Designing a small helical binder for YedF

A glutamate jutted from a loop at one edge of the site, beside a helix with a partly hydrophobic face and a short stretch of strand. This surface belonged to YedF, a sulfurtransferase-like selenium metabolism protein from an unclassified Campylobacter. Everything I describe today, structures and outcomes alike, was computed, with predicted complexes judged at their interface and nothing measured.

Here is the target: MKIDYSITLLGEPCPYPAIVANEAINKLKSGEVLEIISDCPQSINGIVPDMKKLGHSCEVVQNGSVLGFYITKS

And here is the starting minibinder, 74 residues long: SKAAKLKKLLKENPEAREALSKIMSKSGLGPMFEKFLSSSSSESAASAVLILFILEAKEEPILREIKEKIMADD

Folding the sequences together gives this model.
Amino acid sequence: MKIDYSITLLGEPCPYPAIVANEAINKLKSGEVLEIISDCPQSINGIVPDMKKLGHSCEVVQNGSVLGFYITKS
Amino acid sequence: SKAAKLKKLLKENPEAREALSKIMSKSGLGPMFEKFLSSSSSESAASAVLILFILEAKEEPILREIKEKIMADD
Repeated sequence: MKIDYSITLLGEPCPYPAIVANEAINKLKSGEVLEIISDCPQSINGIVPDMKKLGHSCEVVQNGSVLGFYITKS
Repeated sequence: SKAAKLKKLLKENPEAREALSKIMSKSGLGPMFEKFLSSSSSESAASAVLILFILEAKEEPILREIKEKIMADD
């Protein structure tokens, strides 16, 4: 999978990962992929519903306490 | 690093700094932008601000000049 933009937010508390994801995805072109890396557990409850509401695909990968969100701009 | 060069160039250009500050504060990311500008470095703030800046520079002429300087760095 190609990743067009990657933002690493380790150590950032919620709700910042979701805020950053929403702001970045608005500026992407259709088909571009945004990677968000977070270690705030609540990120999944912020980012995934927000991307569903906006109509973007969102794949989540978890490795221990680290969450990777792979968002494709619809 | 591109993030360090961005920080330096924004400190040298108050008009561009204020433009980016306004954009990020409108989204609730003002604290992250201030963390990026402070003397204490944060990899997460640098990651977020750099990518959001790159995406915004397509639409903001004041920011586009700075983006070109950062991308010209060898």

The binder's third helix lay against the target's Glu12, Tyr16, Ile19 and Val20, while its fourth ran from the target's strand across to Ala24 and Lys27. Each design added mutations to the best binder so far, which I call the baseline. Mutations always refer to the binder.

We began with S27A, S44G and D74N. Binder Ser27 had hydrogen-bonded to target Glu23, and binder Ser44 to target Glu12; position 74 lay off the interface. All told, this variant was predicted to bind more strongly, and it became the baseline. The alanine still packed against Glu23, the glycine only grazed the target, and binder Ser42 took over the bond to Glu12. Removing a side chain may have let that loop settle closer.

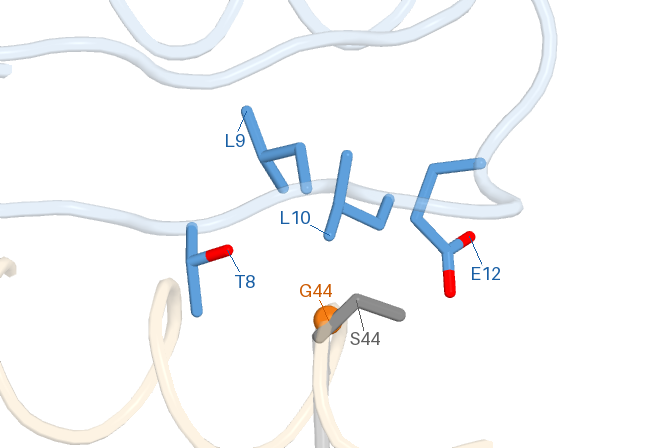
S44G near target Thr8, Leu9 and Glu12, with the old side chain gray, the new one orange and target residues blue. In every panel, a dashed line is a polar contact in that particular model; some don't hold up in repeat predictions, and the text doesn't count them.

Next came I51T, E56D and K58R, all in the fourth helix. The isoleucine had rested on target Tyr5 and Ile7, the glutamate had paired with target Lys27 uncomfortably near Glu23, and the lysine had hardly made contact. These mutations left a stronger predicted binder, our new baseline. Threonine kept the packing, aspartate kept the salt bridge without the nearby repulsion, and arginine hydrogen-bonded to the Lys27 backbone, despite approaching positive target Lys29. Either of the latter changes could have helped.

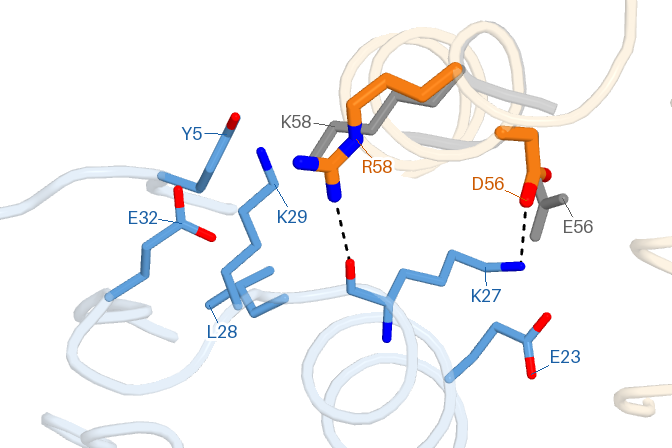
K58R and E56D near target Glu23, Lys27 and Lys29.

Then we had I23K, A45H, L55H and R58P. The isoleucine and alanine had only brushed the target, whereas binder Leu55 had nestled among target Tyr5, Ala24, Lys27 and Leu28, and the arginine had held the Lys27 backbone. The computed verdict was a badly impaired binder. Binder His45 bonded to target Glu12, but positions 23, 55 and 58 made no steady contact. Histidine probably suited the greasy hollow poorly, and proline tends to break helices.

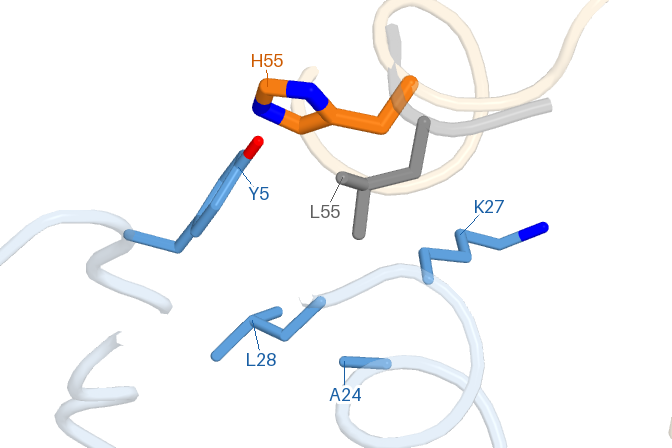
L55H among target Tyr5, Ala24, Lys27 and Leu28.

Consider K35R, S40R and S41P. The lysine had formed a salt bridge with target Glu12; neither loop serine had held the target. Overall, this variant was predicted to bind about as well as the baseline, which stayed. Arginine made the same bridge and the new loop residues stayed clear, so positive charge apparently did the job in either form.

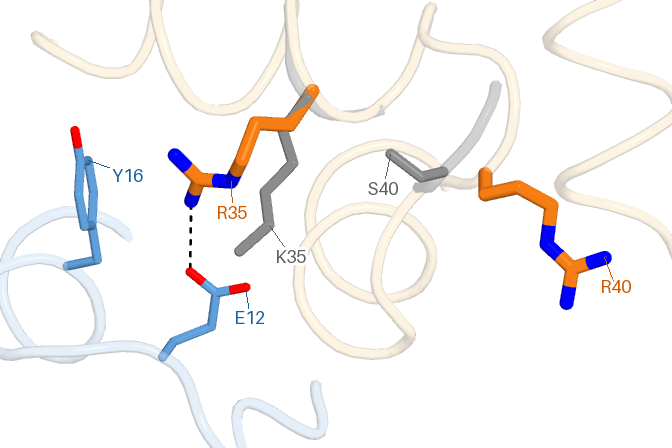
K35R and S40R with target Glu12 and Tyr16.

Another design combined K35R, at that Glu12 bridge, with S39G and E65K, both off the interface. The combination left a weaker predicted binder. The bridge survived, but binder Met32 traded packing on target Glu12 for Val20, and binder Ser47 stopped packing on target Thr8. Glycine may have loosened the loop.

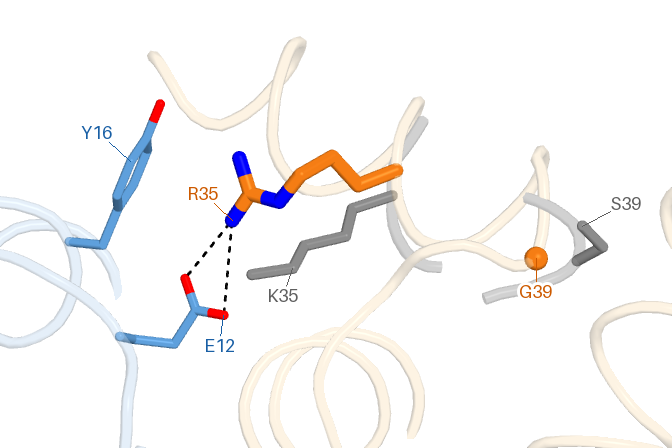
K35R and S39G with target Glu12 and Tyr16.

Now take A27L, E43K and L55I. The alanine had lain against target Glu23, the glutamate had skimmed target Thr8, and the leucine had filled the hollow by target Tyr5. The prediction was a severely impaired binder. Each replacement kept its neighbors, yet binder Leu29 lost target Glu23 and binder Leu52 lost target Lys27. Added bulk or altered branching may have nudged the helices apart.

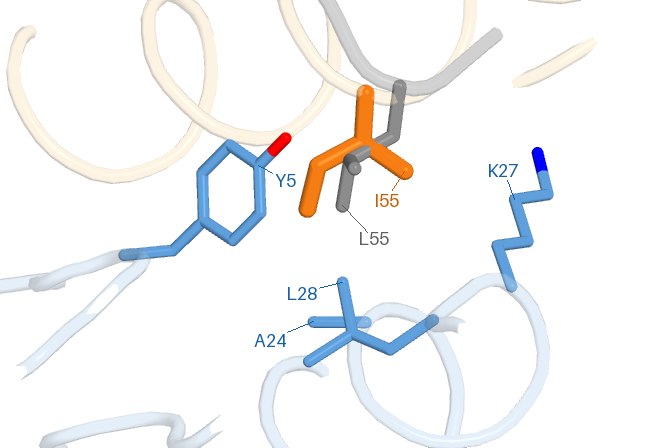
L55I among target Tyr5, Ala24, Lys27 and Leu28.

E43R, A48S, L55M and D56G followed. The original residues had, respectively, grazed target Thr8, packed on Val20, filled the hollow and paired with Lys27. Taken together, they were expected to weaken binding greatly. No trustworthy pose emerged, so I can only suggest that sacrificing hydrophobic fit and a salt bridge together was too much.

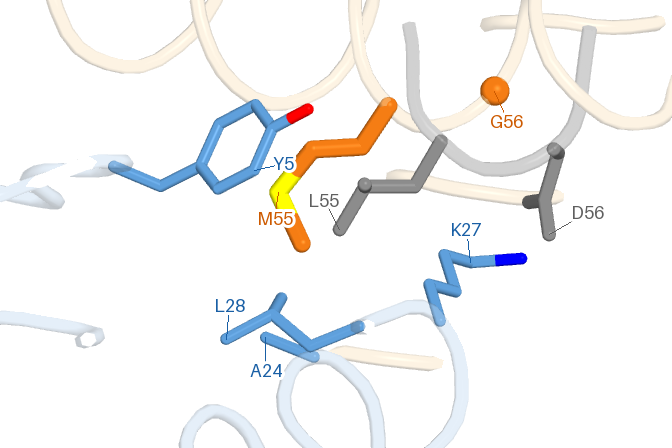
L55M and D56G near target Tyr5, Ala24, Lys27 and Leu28.

We moved to S42R, G44N, S47T and R58D. The serines had bonded to target Glu12 and the Thr8 backbone, the glycine had barely reached the target, and the arginine had held the Lys27 backbone. This set left a far weaker predicted binder. Asparagine reached the backbone of target Leu10 and threonine kept the Thr8 bond, but positions 42 and 58 let go. Losing anchors at both ends probably outweighed the gain.

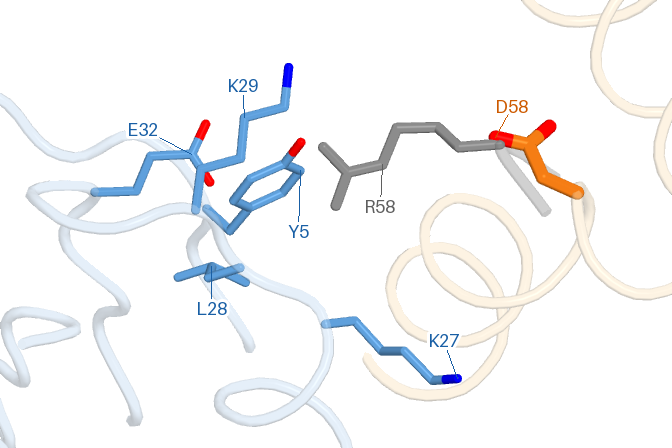
R58D near target Lys27, Lys29 and Glu32.

A27S, G44S and D56E restored starting residues where the baseline had packed on target Glu23, skimmed its Glu12 loop and paired with its Lys27. The modelled verdict was an impaired binder. Binder Ser44 reclaimed Glu12 from binder Ser42 and the salt bridge persisted, but binder Ala48 lost target Val20, and binder Leu52 lost target Lys27. The smaller residues seemed to permit closer seating.

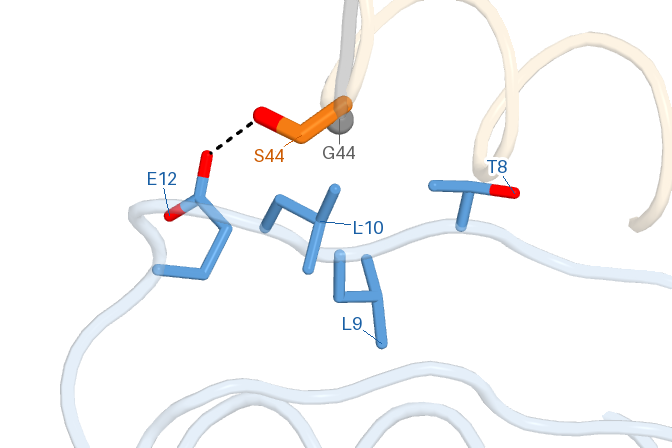
G44S beside target Thr8, Leu9 and Glu12.

Then came I23L, S42R and S47T. The isoleucine had brushed target Glu23 and Lys27, and the serines had bonded to target Glu12 and Thr8. In sum, the variant was predicted to bind much more weakly. Arginine now formed a salt bridge with Glu12, but leucine made no steady contact and threonine lost the Thr8 backbone bond. An added charge pair evidently could not make up for those changes.

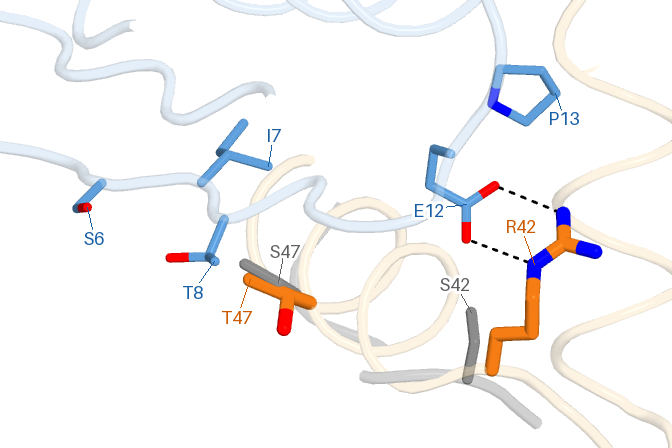
S47T and S42R near target Ile7, Thr8 and Glu12.

Look at E43R, L52E and R58F. The glutamate had grazed target Thr8, the leucine had covered target Glu23, Ala24 and Lys27, and the arginine had bonded to the Lys27 backbone. The mutations left a much poorer predicted binder, with no reliable pose. Plausibly, burying an acid beside Glu23 was costly, and phenylalanine's ring could not donate the hydrogen bond.

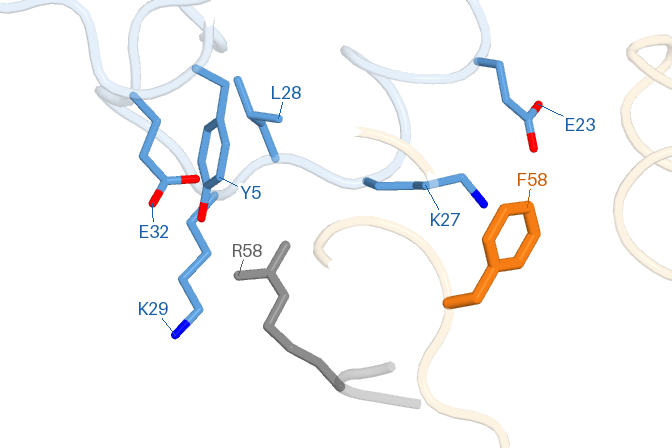
R58F, laid onto the baseline's pose, near target Tyr5, Lys27 and Glu32.

A45N, S47M and L52H replaced residues that had skimmed target Glu12, bonded to its Thr8 backbone and covered its Ala24. The computed result was a heavily impaired binder. Again the pose was uncertain. Methionine lacks serine's hydroxyl and histidine is more polar than leucine, so both may have fitted badly.

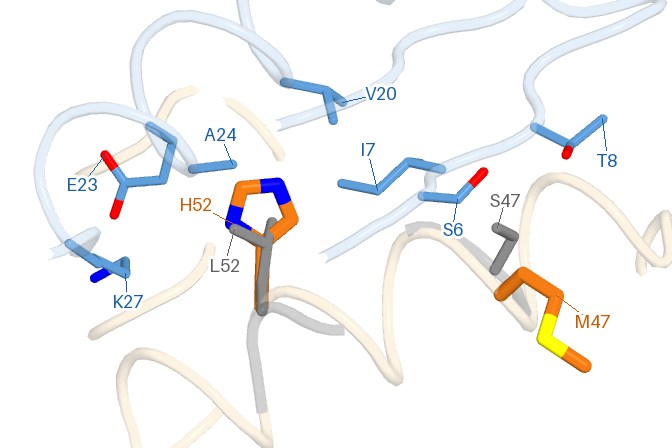
S47M and L52H, laid onto the baseline's pose, near target Thr8, Glu23 and Ala24.

Next were L29I, A48P and R58K. The leucine had spread over target Tyr16, Ile19, Val20 and Glu23, the alanine had sat on Val20, and the arginine had held the Lys27 backbone. Altogether, predicted binding was far weaker. Isoleucine only grazed its patch and lysine disengaged. Proline added contacts with target Ile7 and Leu9, but likely strained its helix.

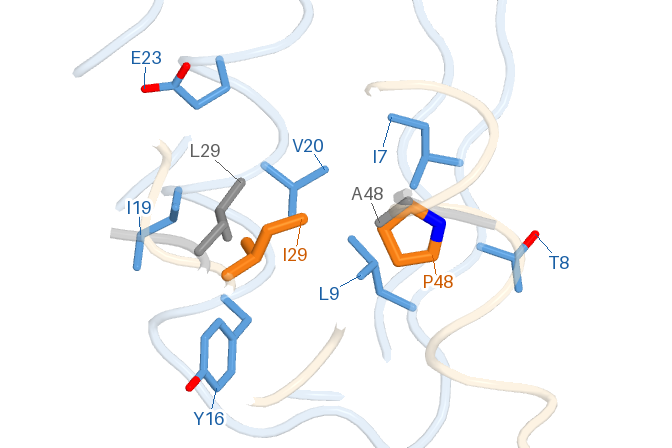
L29I and A48P near target Ile7, Tyr16, Ile19 and Val20.

In K7R, K35R and S40G, only position 35 had held the target, through its Glu12 bridge. This trio left a weaker predicted binder. The bridge remained and binder Met32 gained target Val20, so the contacts did not explain the decline. Once more, a loop glycine might have added unhelpful flexibility.

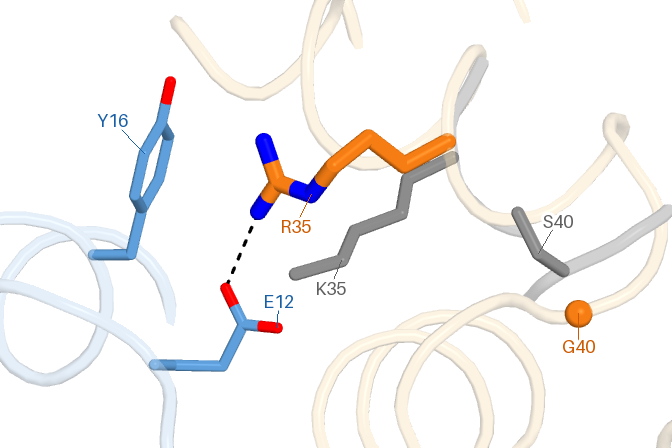
K35R and S40G with target Glu12 and Tyr16.

We turned to A45S, S47T and L52F, where the baseline had brushed target Glu12, bonded to Thr8 and covered Ala24. The forecast was a greatly impaired binder. Serine still only brushed Glu12, threonine kept the bond, and phenylalanine extended to target Val20. However, binder Ala48 lost Val20 and binder Leu55 lost Ala24, suggesting that the ring displaced its neighbors.

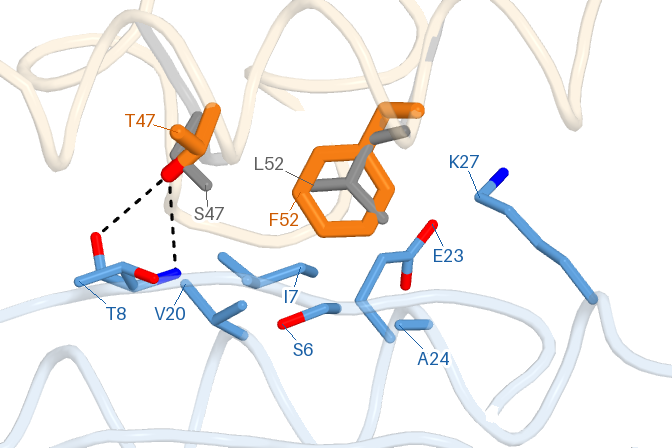
L52F and S47T near target Thr8, Val20 and Ala24.

K35R, G44S and R58K altered the bridge to target Glu12, the glycine skimming that loop and the bond to the target's Lys27 backbone. On balance, this variant was expected to bind far more weakly. Both Arg35 and Ser44 of the binder engaged Glu12, but lysine held nothing, and binder Leu29 slipped off target Tyr16 and Glu23. Extra attention to Glu12 seemed a poor exchange.

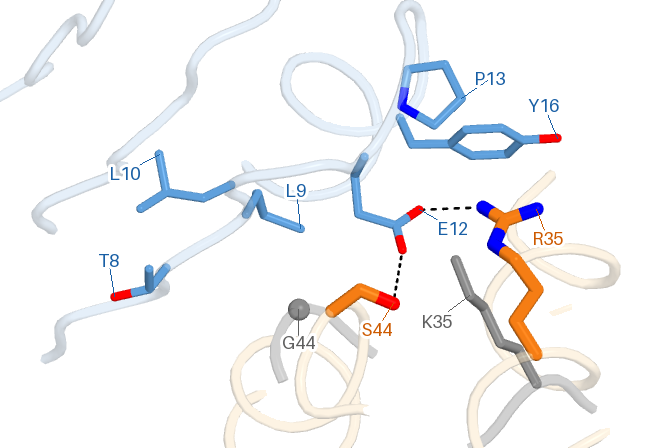
G44S and K35R near target Leu9, Glu12 and Tyr16.

S21A and M24F, neither at a contact position, accompanied R58K, at the bond to the target's Lys27 backbone. They left a weaker predicted binder. None of the new residues held the target. Lysine had now disengaged repeatedly, suggesting that arginine's reach and guanidinium group mattered beyond its charge, although that mutation never appeared alone.

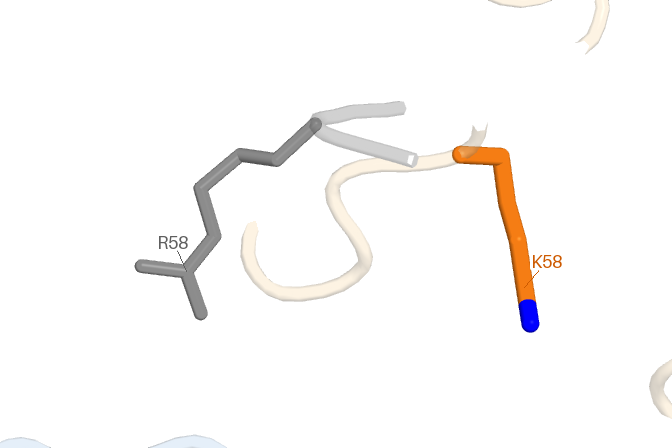
R58K, with the old binder laid onto the new pose and no target residue close enough to draw.

Then we had L29V, L52I, I54V and L55F. The leucines had covered the target's helix from Tyr16 to Lys27, and the isoleucine had grazed target Tyr5. The modelled verdict was a sharply impaired binder. Binder Val29 kept only target Ile19, binder Ile52 kept only target Glu23, position 54 lost touch, and phenylalanine missed target Ala24. Shape appeared to matter as much as hydrophobicity.

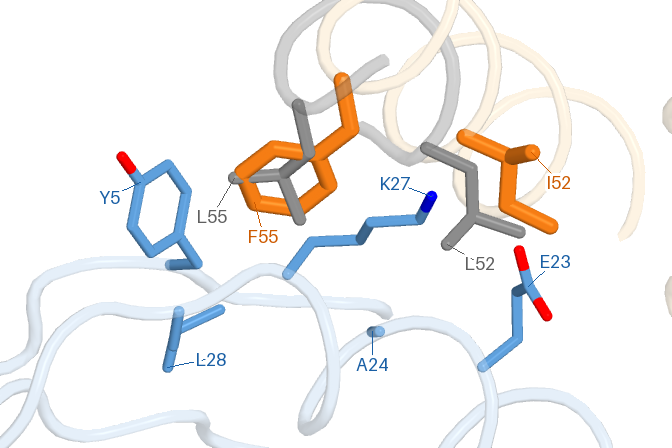
L55F and L52I near target Tyr5, Glu23, Ala24 and Lys27.

Now consider K7R, S21A, E59T and K67L, none at a position in steady contact with the target. All told, this variant was predicted to bind more strongly, and it became the baseline. The new residues made no steady contact either, so the interface offered no direct explanation; they may have helped the binder hold its shape.

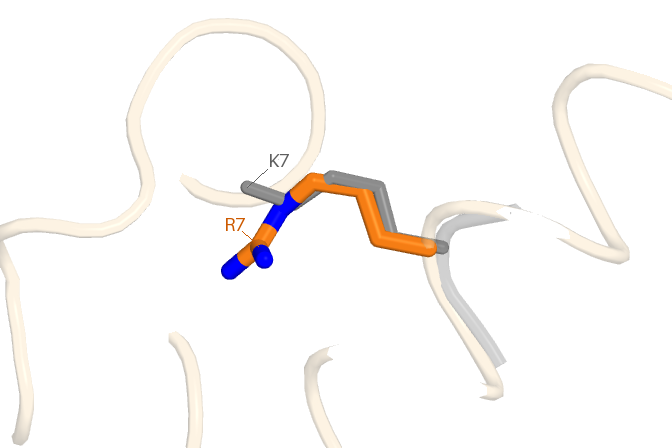
K7R, with no target residue close enough to draw.

That design was the best overall, with a confident modelled interface and far better predicted binding than the start. It carried K7R, S21A, S27A, S44G, I51T, E56D, K58R, E59T, K67L and D74N.

Here is its sequence: SKAAKLRKLLKENPEAREALAKIMSKAGLGPMFEKFLSSSSSEGAASAVLTLFILDARTEPILREILEKIMADN

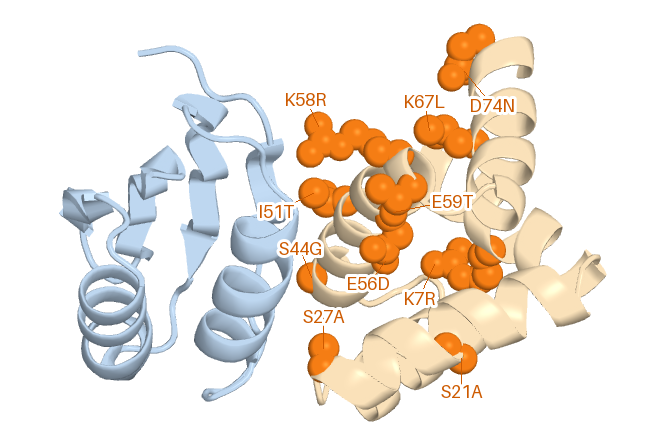
The final complex, with the target pale blue, the binder pale orange and side chains that differ from the start as orange spheres.

So what did this target want? The predictions favored leucines at binder positions 29, 52 and 55, covering the target's helix and the hollow by its Tyr5, with Met32 of the binder against target Tyr16. They favored small residues at binder positions 27, 44 and 48. At one end, the binder's Lys35 and Ser42 held target Glu12, while its Ser47 and Thr51 bonded to the backbone of the target's strand. At the other, binder Asp56 paired with target Lys27, and binder Arg58 held that residue's backbone and, in the final model, reached target Tyr5 and Glu32.

Because mutations came in groups, these preferences were inferences. Still, the predictions argued against polar, aromatic or beta-branched replacements for those leucines, against replacing binder Ser47 or Arg58, against proline in the fourth helix or glycine at binder positions 39 and 40, and against adding bonds to target Glu12 at the expense of close packing.